The target was phosphopantetheine adenylyltransferase from Haemophilus influenzae.

Target sequence: MTSVIYPGTFDPITNGHLDIIERSAVIFPRVLVAVANSPSKKPLFSLEERVELVRQSVAHLSNVEVFGFSDLLANVIKQHNISAIIRGVRTTTDFEYELQLAALNRLLTKGVDSLFFPPAEKWAFVSSTIVREIYLHGGDVAELVPEPVFNALKAR

Starting nanobody sequence: QVQLVESGGGVVQPGRSLRLSCAASGFTFGILYMGWYRQAPGKQRELVASIIGGSSFINYADSVKGRFTISRDNSKNTMYLQMNSLKPEDTAVYYCATLEDNFDDELVEKHWGQGTQVTVSS

All structures and binding effects described here were computed, and none were measured.

## Mutant 1

Binding was modelled for L32Y/F103S/E106H, which hurt it severely. In the starting design, binder F103 had nestled among target G16, H17, I20, G88, R90 and P119. Binder E106 had formed a salt bridge with target R132, and binder L32 had touched target R90, T91 and F125. No reliable pose emerged. Removing the aromatic ring was a plausible cause, though not an isolated one. The starting design remained the parent sequence.

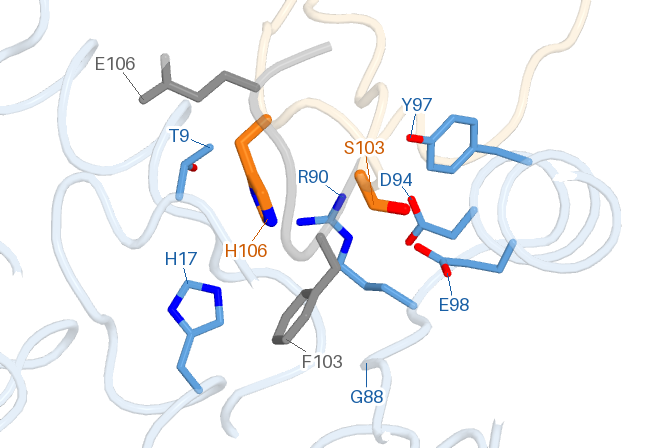
E106H and F103S overlaid on the earlier pose, with old side chains gray, new ones orange, and target residues including T9, H17 and R90 blue. The close-ups each come from a single predicted structure, whose polar contacts are dashed; some don't hold up in repeat predictions, and the text doesn't count them.

## Mutant 2

L32A was predicted to benefit binding relative to the parent sequence. Alanine gave up the leucine's contacts with target R90, T91 and F125 and made no lasting ones itself. Elsewhere, binder F57 reached target E143 and binder N59 hydrogen-bonded to the target D140 backbone, while binder D101 lost its hydrogen bond to target T129. The smaller side chain may have let CDR2 settle closer. L32A was carried forward.

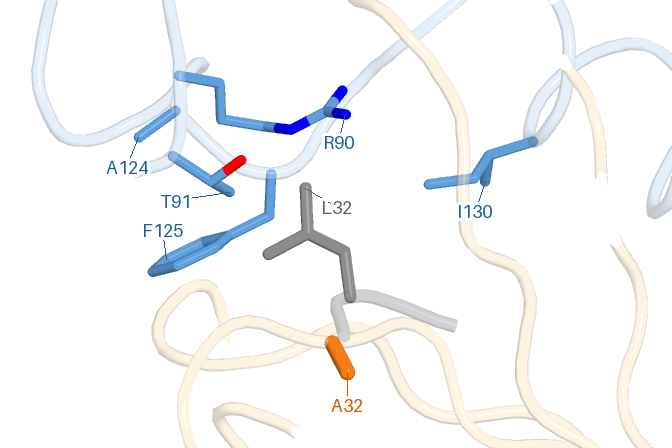
L32A beside target R90, T91 and F125.

## Mutant 3

The Y33I/F57Y/E106W mutant's predicted engagement with the target faded sharply. Binder Y33 had rested on target I130, E133 and I134, and binder F57 on target E143 and L144. Tryptophan at binder position 106 put a bulky, neutral ring where a carboxylate had paired with target R132. With no dependable pose, the loss could not be assigned to one replacement, and none was kept.

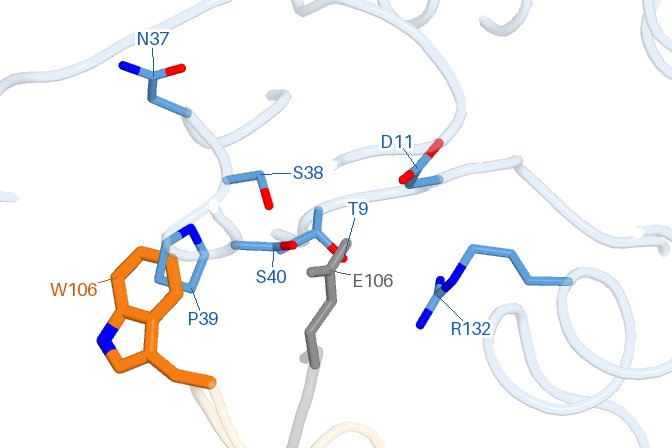
E106W overlaid on the earlier pose, near target T9, S38 and R132.

## Mutant 4

The binder with G54P/D104N was a predicted hit comparable to the parent sequence, which was retained. In CDR2, proline lay against target F125, which glycine had only grazed. In CDR3, asparagine lost the salt bridge to target R87 and the backbone hydrogen bonds with target T9, but turned a like-charge encounter with target E98 into a hydrogen bond. These changes may have cancelled out.

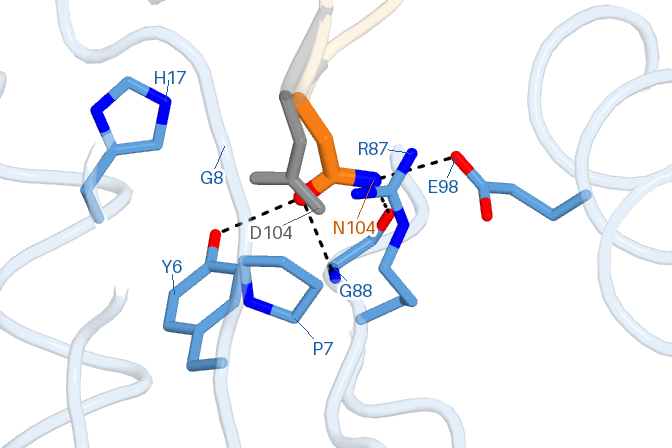
D104N among target Y6, R87, G88 and E98.

## Mutant 5

Predicted binding deteriorated after I31M/E106M. In CDR1, M31 kept contact with target F125 and exchanged target T91 for A124. In CDR3, M106 lay along target T9, S38, P39 and S40, but lacked glutamate's salt bridge to target R132 and hydrogen bond to S38. Nonpolar contact may have been a poor substitute for those bonds, although I31M could also have contributed. Both replacements were dropped.

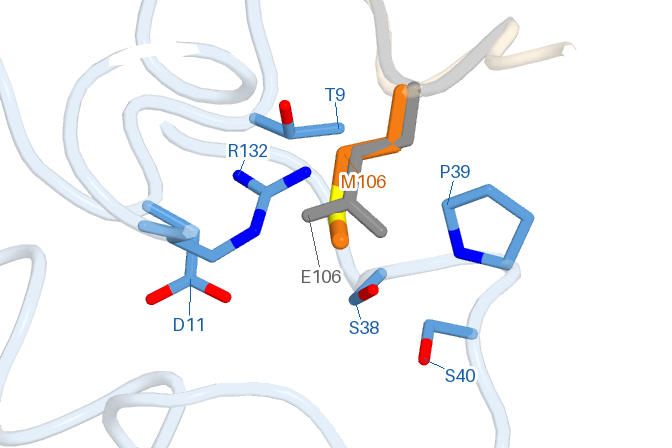
E106M beside target T9, S38, P39 and R132.

## Mutant 6

Binding was computed for Y33S/G53I/S55Y, which hurt it greatly. Serine removed the binder ring that had covered target helix residues I130, E133 and I134. The two CDR2 replacements added bulk where small residues had skimmed target F125 and, at binder position 55, target K122. Lost packing and crowding were both possible, but there was no trustworthy pose to distinguish them. The parent sequence stood.

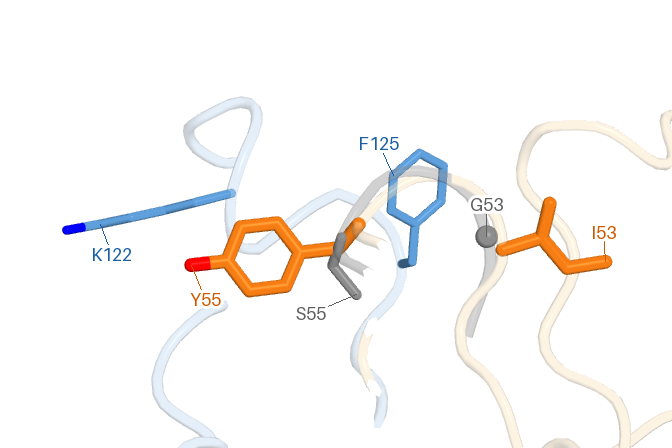
S55Y and G53I overlaid on the earlier pose, near target K122 and F125.

## Mutant 7

N102T/D104N was predicted to be neutral for binding. Binder T102 touched target D94, giving up asparagine's hydrogen bonds to D94 and E98 and its contact with Y97. Binder N104 again hydrogen-bonded to target E98. Binder D105 lost its salt bridge with target R87 but gained contact with S128 and hydrogen bonds to T129, perhaps offsetting the losses. Neither replacement was adopted here.

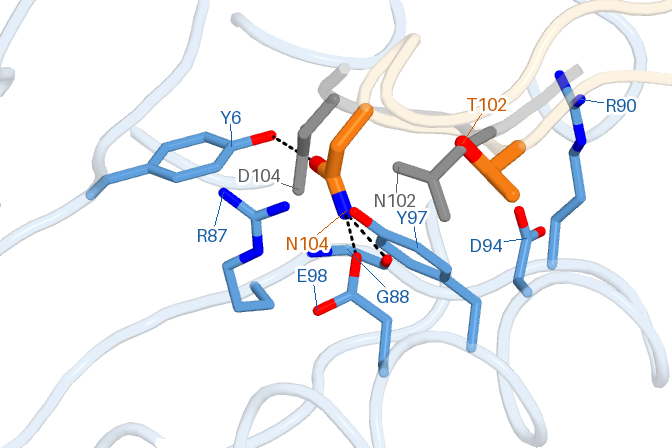
D104N and N102T near target R87, D94, Y97 and E98.

## Mutant 8

The binder with I31N/D104N/L107F was a stronger predicted hit than the parent sequence and took its place. Binder N31 only brushed target F125, where isoleucine had packed against both T91 and F125, and binder F107 lost leucine's contact with target Y97. Binder N104 hydrogen-bonded to target E98, while binder D105 again left target R87 for S128 and T129.

Relief of charge repulsion may have helped, but D104N had also appeared in two neutral mutants. The contacts did not explain why this combination did better.

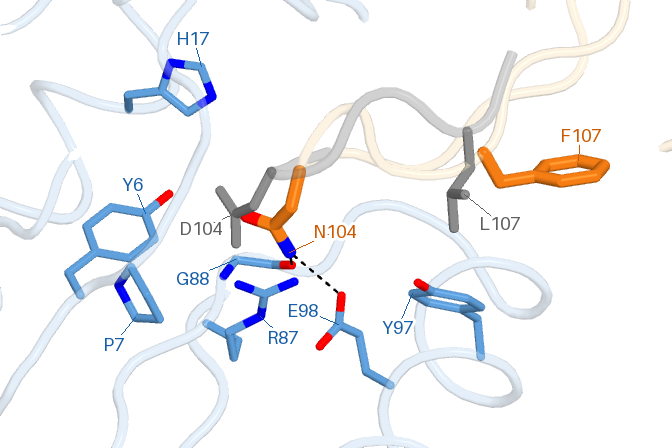
D104N and L107F near target R87, Y97 and E98.

## Mutant 9

Modelled binding deteriorated after D105T. This CDR3 aspartate had touched target S128, hydrogen-bonded to the backbone and side chain of T129, and formed a salt bridge with R132. Threonine did none of this and leaned on target Y97 instead. A carboxylate probably suited the start of this target helix, where backbone NH groups and a nearby arginine could both receive it. Binder D105 was kept.

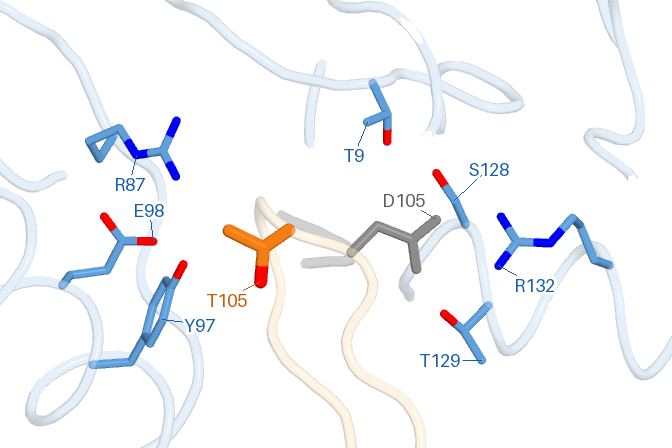
D105T with target Y97, S128, T129 and R132.

## Mutant 10

Binding was modelled for N59Y/N102T, which neither helped nor hurt it. In CDR2, tyrosine swapped a hydrogen bond to the target D140 backbone for one to the H137 backbone, and touched G139 instead of I134. Binder T102 kept contact with target Y97 and added D94. These looked like roughly even trades, and the parent sequence was unchanged.

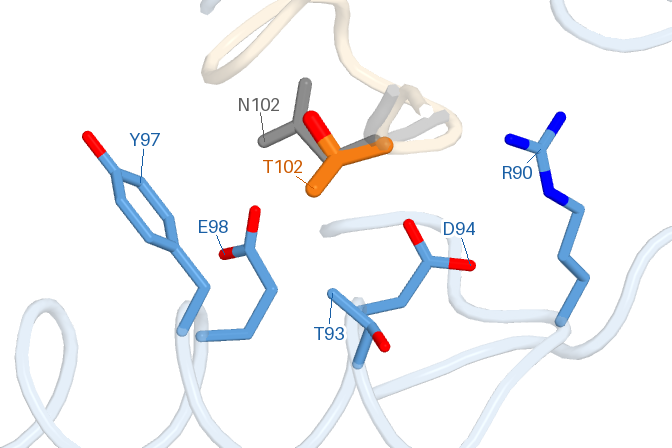
N102T beside target D94, Y97 and E98.

## Mutant 11

D105K was predicted to be highly detrimental to binding. Lysine found no stable partner, forfeiting the aspartate's interactions with target S128, T129 and R132. Neighbouring binder E106, which in this parent sequence paired with target R87, lost that salt bridge too. The drop exceeded that of D105T, consistent with a positive charge being especially unwelcome near target R132. The replacement was discarded.

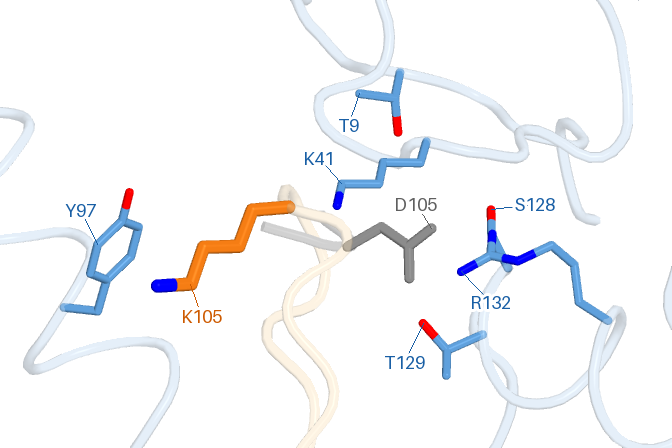
D105K with target K41, S128, T129 and R132.

## Mutant 12

The S50L/D101P mutant's computed engagement with the target fell steeply. Binder D101 had held target R90 through a salt bridge and a backbone hydrogen bond, and had also bonded to target S127. Proline removed the charge and backbone NH and would have constrained CDR3. Leucine added bulk where binder S50 had lightly touched target I134. The complex could not be modelled with confidence, so the cause stayed uncertain and the parent sequence remained.

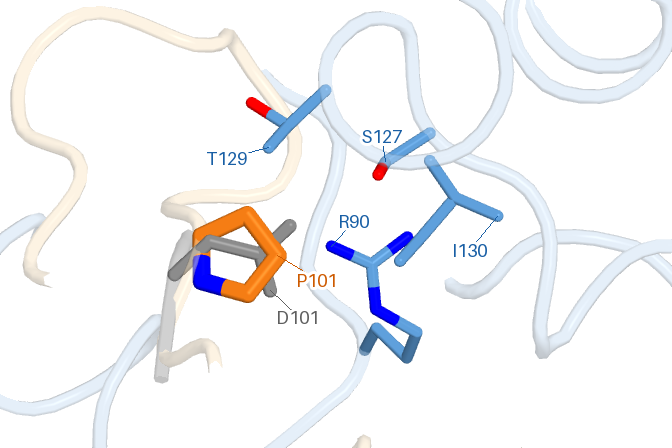
D101P overlaid on the earlier pose, near target R90 and S127.

## Mutant 13

The binder with G53F/D101Q was a far weaker predicted hit than the parent sequence. Binder F53, like glycine, scarcely met target F125. Binder Q101 preserved the hydrogen bonds to target R90 and S127 and added contact with I130, but lost the R90 salt bridge. Binder L99 also came away from target E133. The missing charge was a plausible explanation, although replacing a flexible glycine could have strained CDR2. Neither replacement was kept.

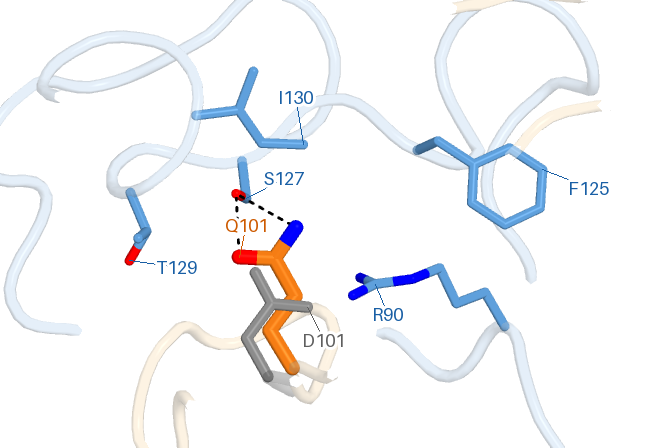
D101Q beside target R90, S127 and I130.

## Mutant 14

Predicted binding deteriorated markedly after N104Y/D105G. Binder N104 had fitted against target R87 while hydrogen-bonding to G88 and E98, a space that may have been too tight for tyrosine. Glycine removed the binder carboxylate that engaged target T129 and R132. No convincing pose was found, but the result agreed with both earlier losses of binder D105. The parent sequence was retained.

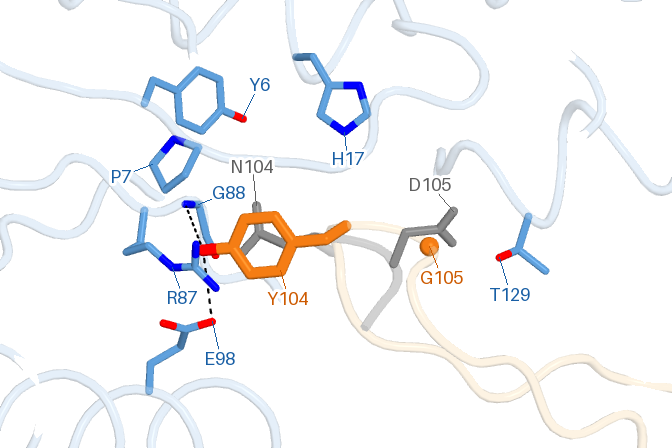
N104Y and D105G overlaid on the earlier pose, near target R87, G88, E98 and T129.

## Mutant 15

Binding was computed for G54P/L99I, which helped it. Binder P54 only grazed target E121 and F125, while I99 in CDR3 kept contact with target E133 and lost I130. The new packing lay elsewhere: binder N31 settled onto target F125, and binder F57 left target I134 and gained W123 and V126. A small shift of the loops may have improved the fit. Neither replacement was tested alone, and G54P had earlier been part of a neutral pair. Both were carried forward.

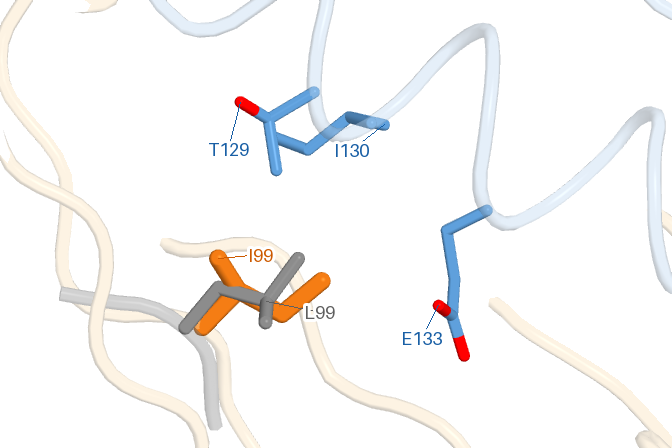
L99I beside target T129, I130 and E133.

## Final design

The best design was mutant 15, carrying I31N/L32A/G54P/L99I/D104N/L107F. It was predicted to bind far better than the starting design, with moderate confidence in the modelled interface.

Final sequence: QVQLVESGGGVVQPGRSLRLSCAASGFTFGNAYMGWYRQAPGKQRELVASIIGPSSFINYADSVKGRFTISRDNSKNTMYLQMNSLKPEDTAVYYCATIEDNFNDEFVEKHWGQGTQVTVSS

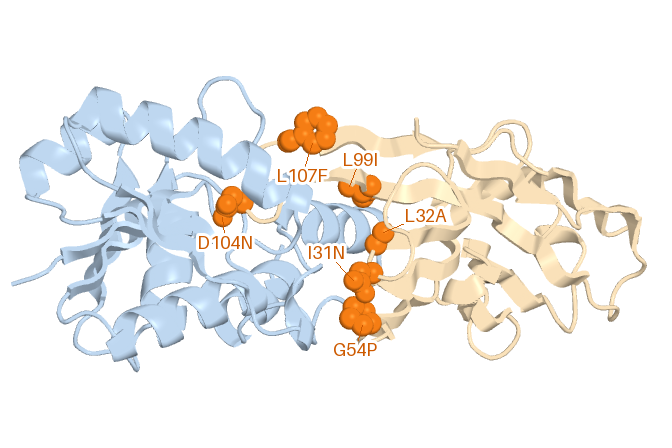
The final complex, with the target pale blue, the binder pale orange and side chains that differ from the start as orange spheres.

## What the predictions favored

The predictions favored a CDR3 that brought short acidic side chains to target arginines. The clearest case was binder D105, at target T129 and R132, where threonine alone hurt and lysine hurt more. Binder D101, at target R90, appeared similarly important, though it was only replaced alongside other residues. The same caveat applied to binder E106, which ended up paired with target R87, and to the aromatic binder F103, lodged among target H17, I20, R90 and P119. At binder position 104, close to target E98, neutral asparagine was accepted.

Outside CDR3, the favored designs kept binder Y33, I52 and F57 as hydrophobic cover for the target surface around F125, V126, I130 and L144. Binder Y37 and K110 supplied polar partners for target E133, but were never varied. Alanine was preferred to leucine at binder position 32, whereas N31, P54, I99, N104 and F107 were supported only in combination.

The predictions argued against removing the charges at binder positions 101, 105 and 106, losing the rings at 33 and 103, or adding bulk at 50, 53, 55 and 104. Of these warnings, only the one for position 105 rested on single replacements.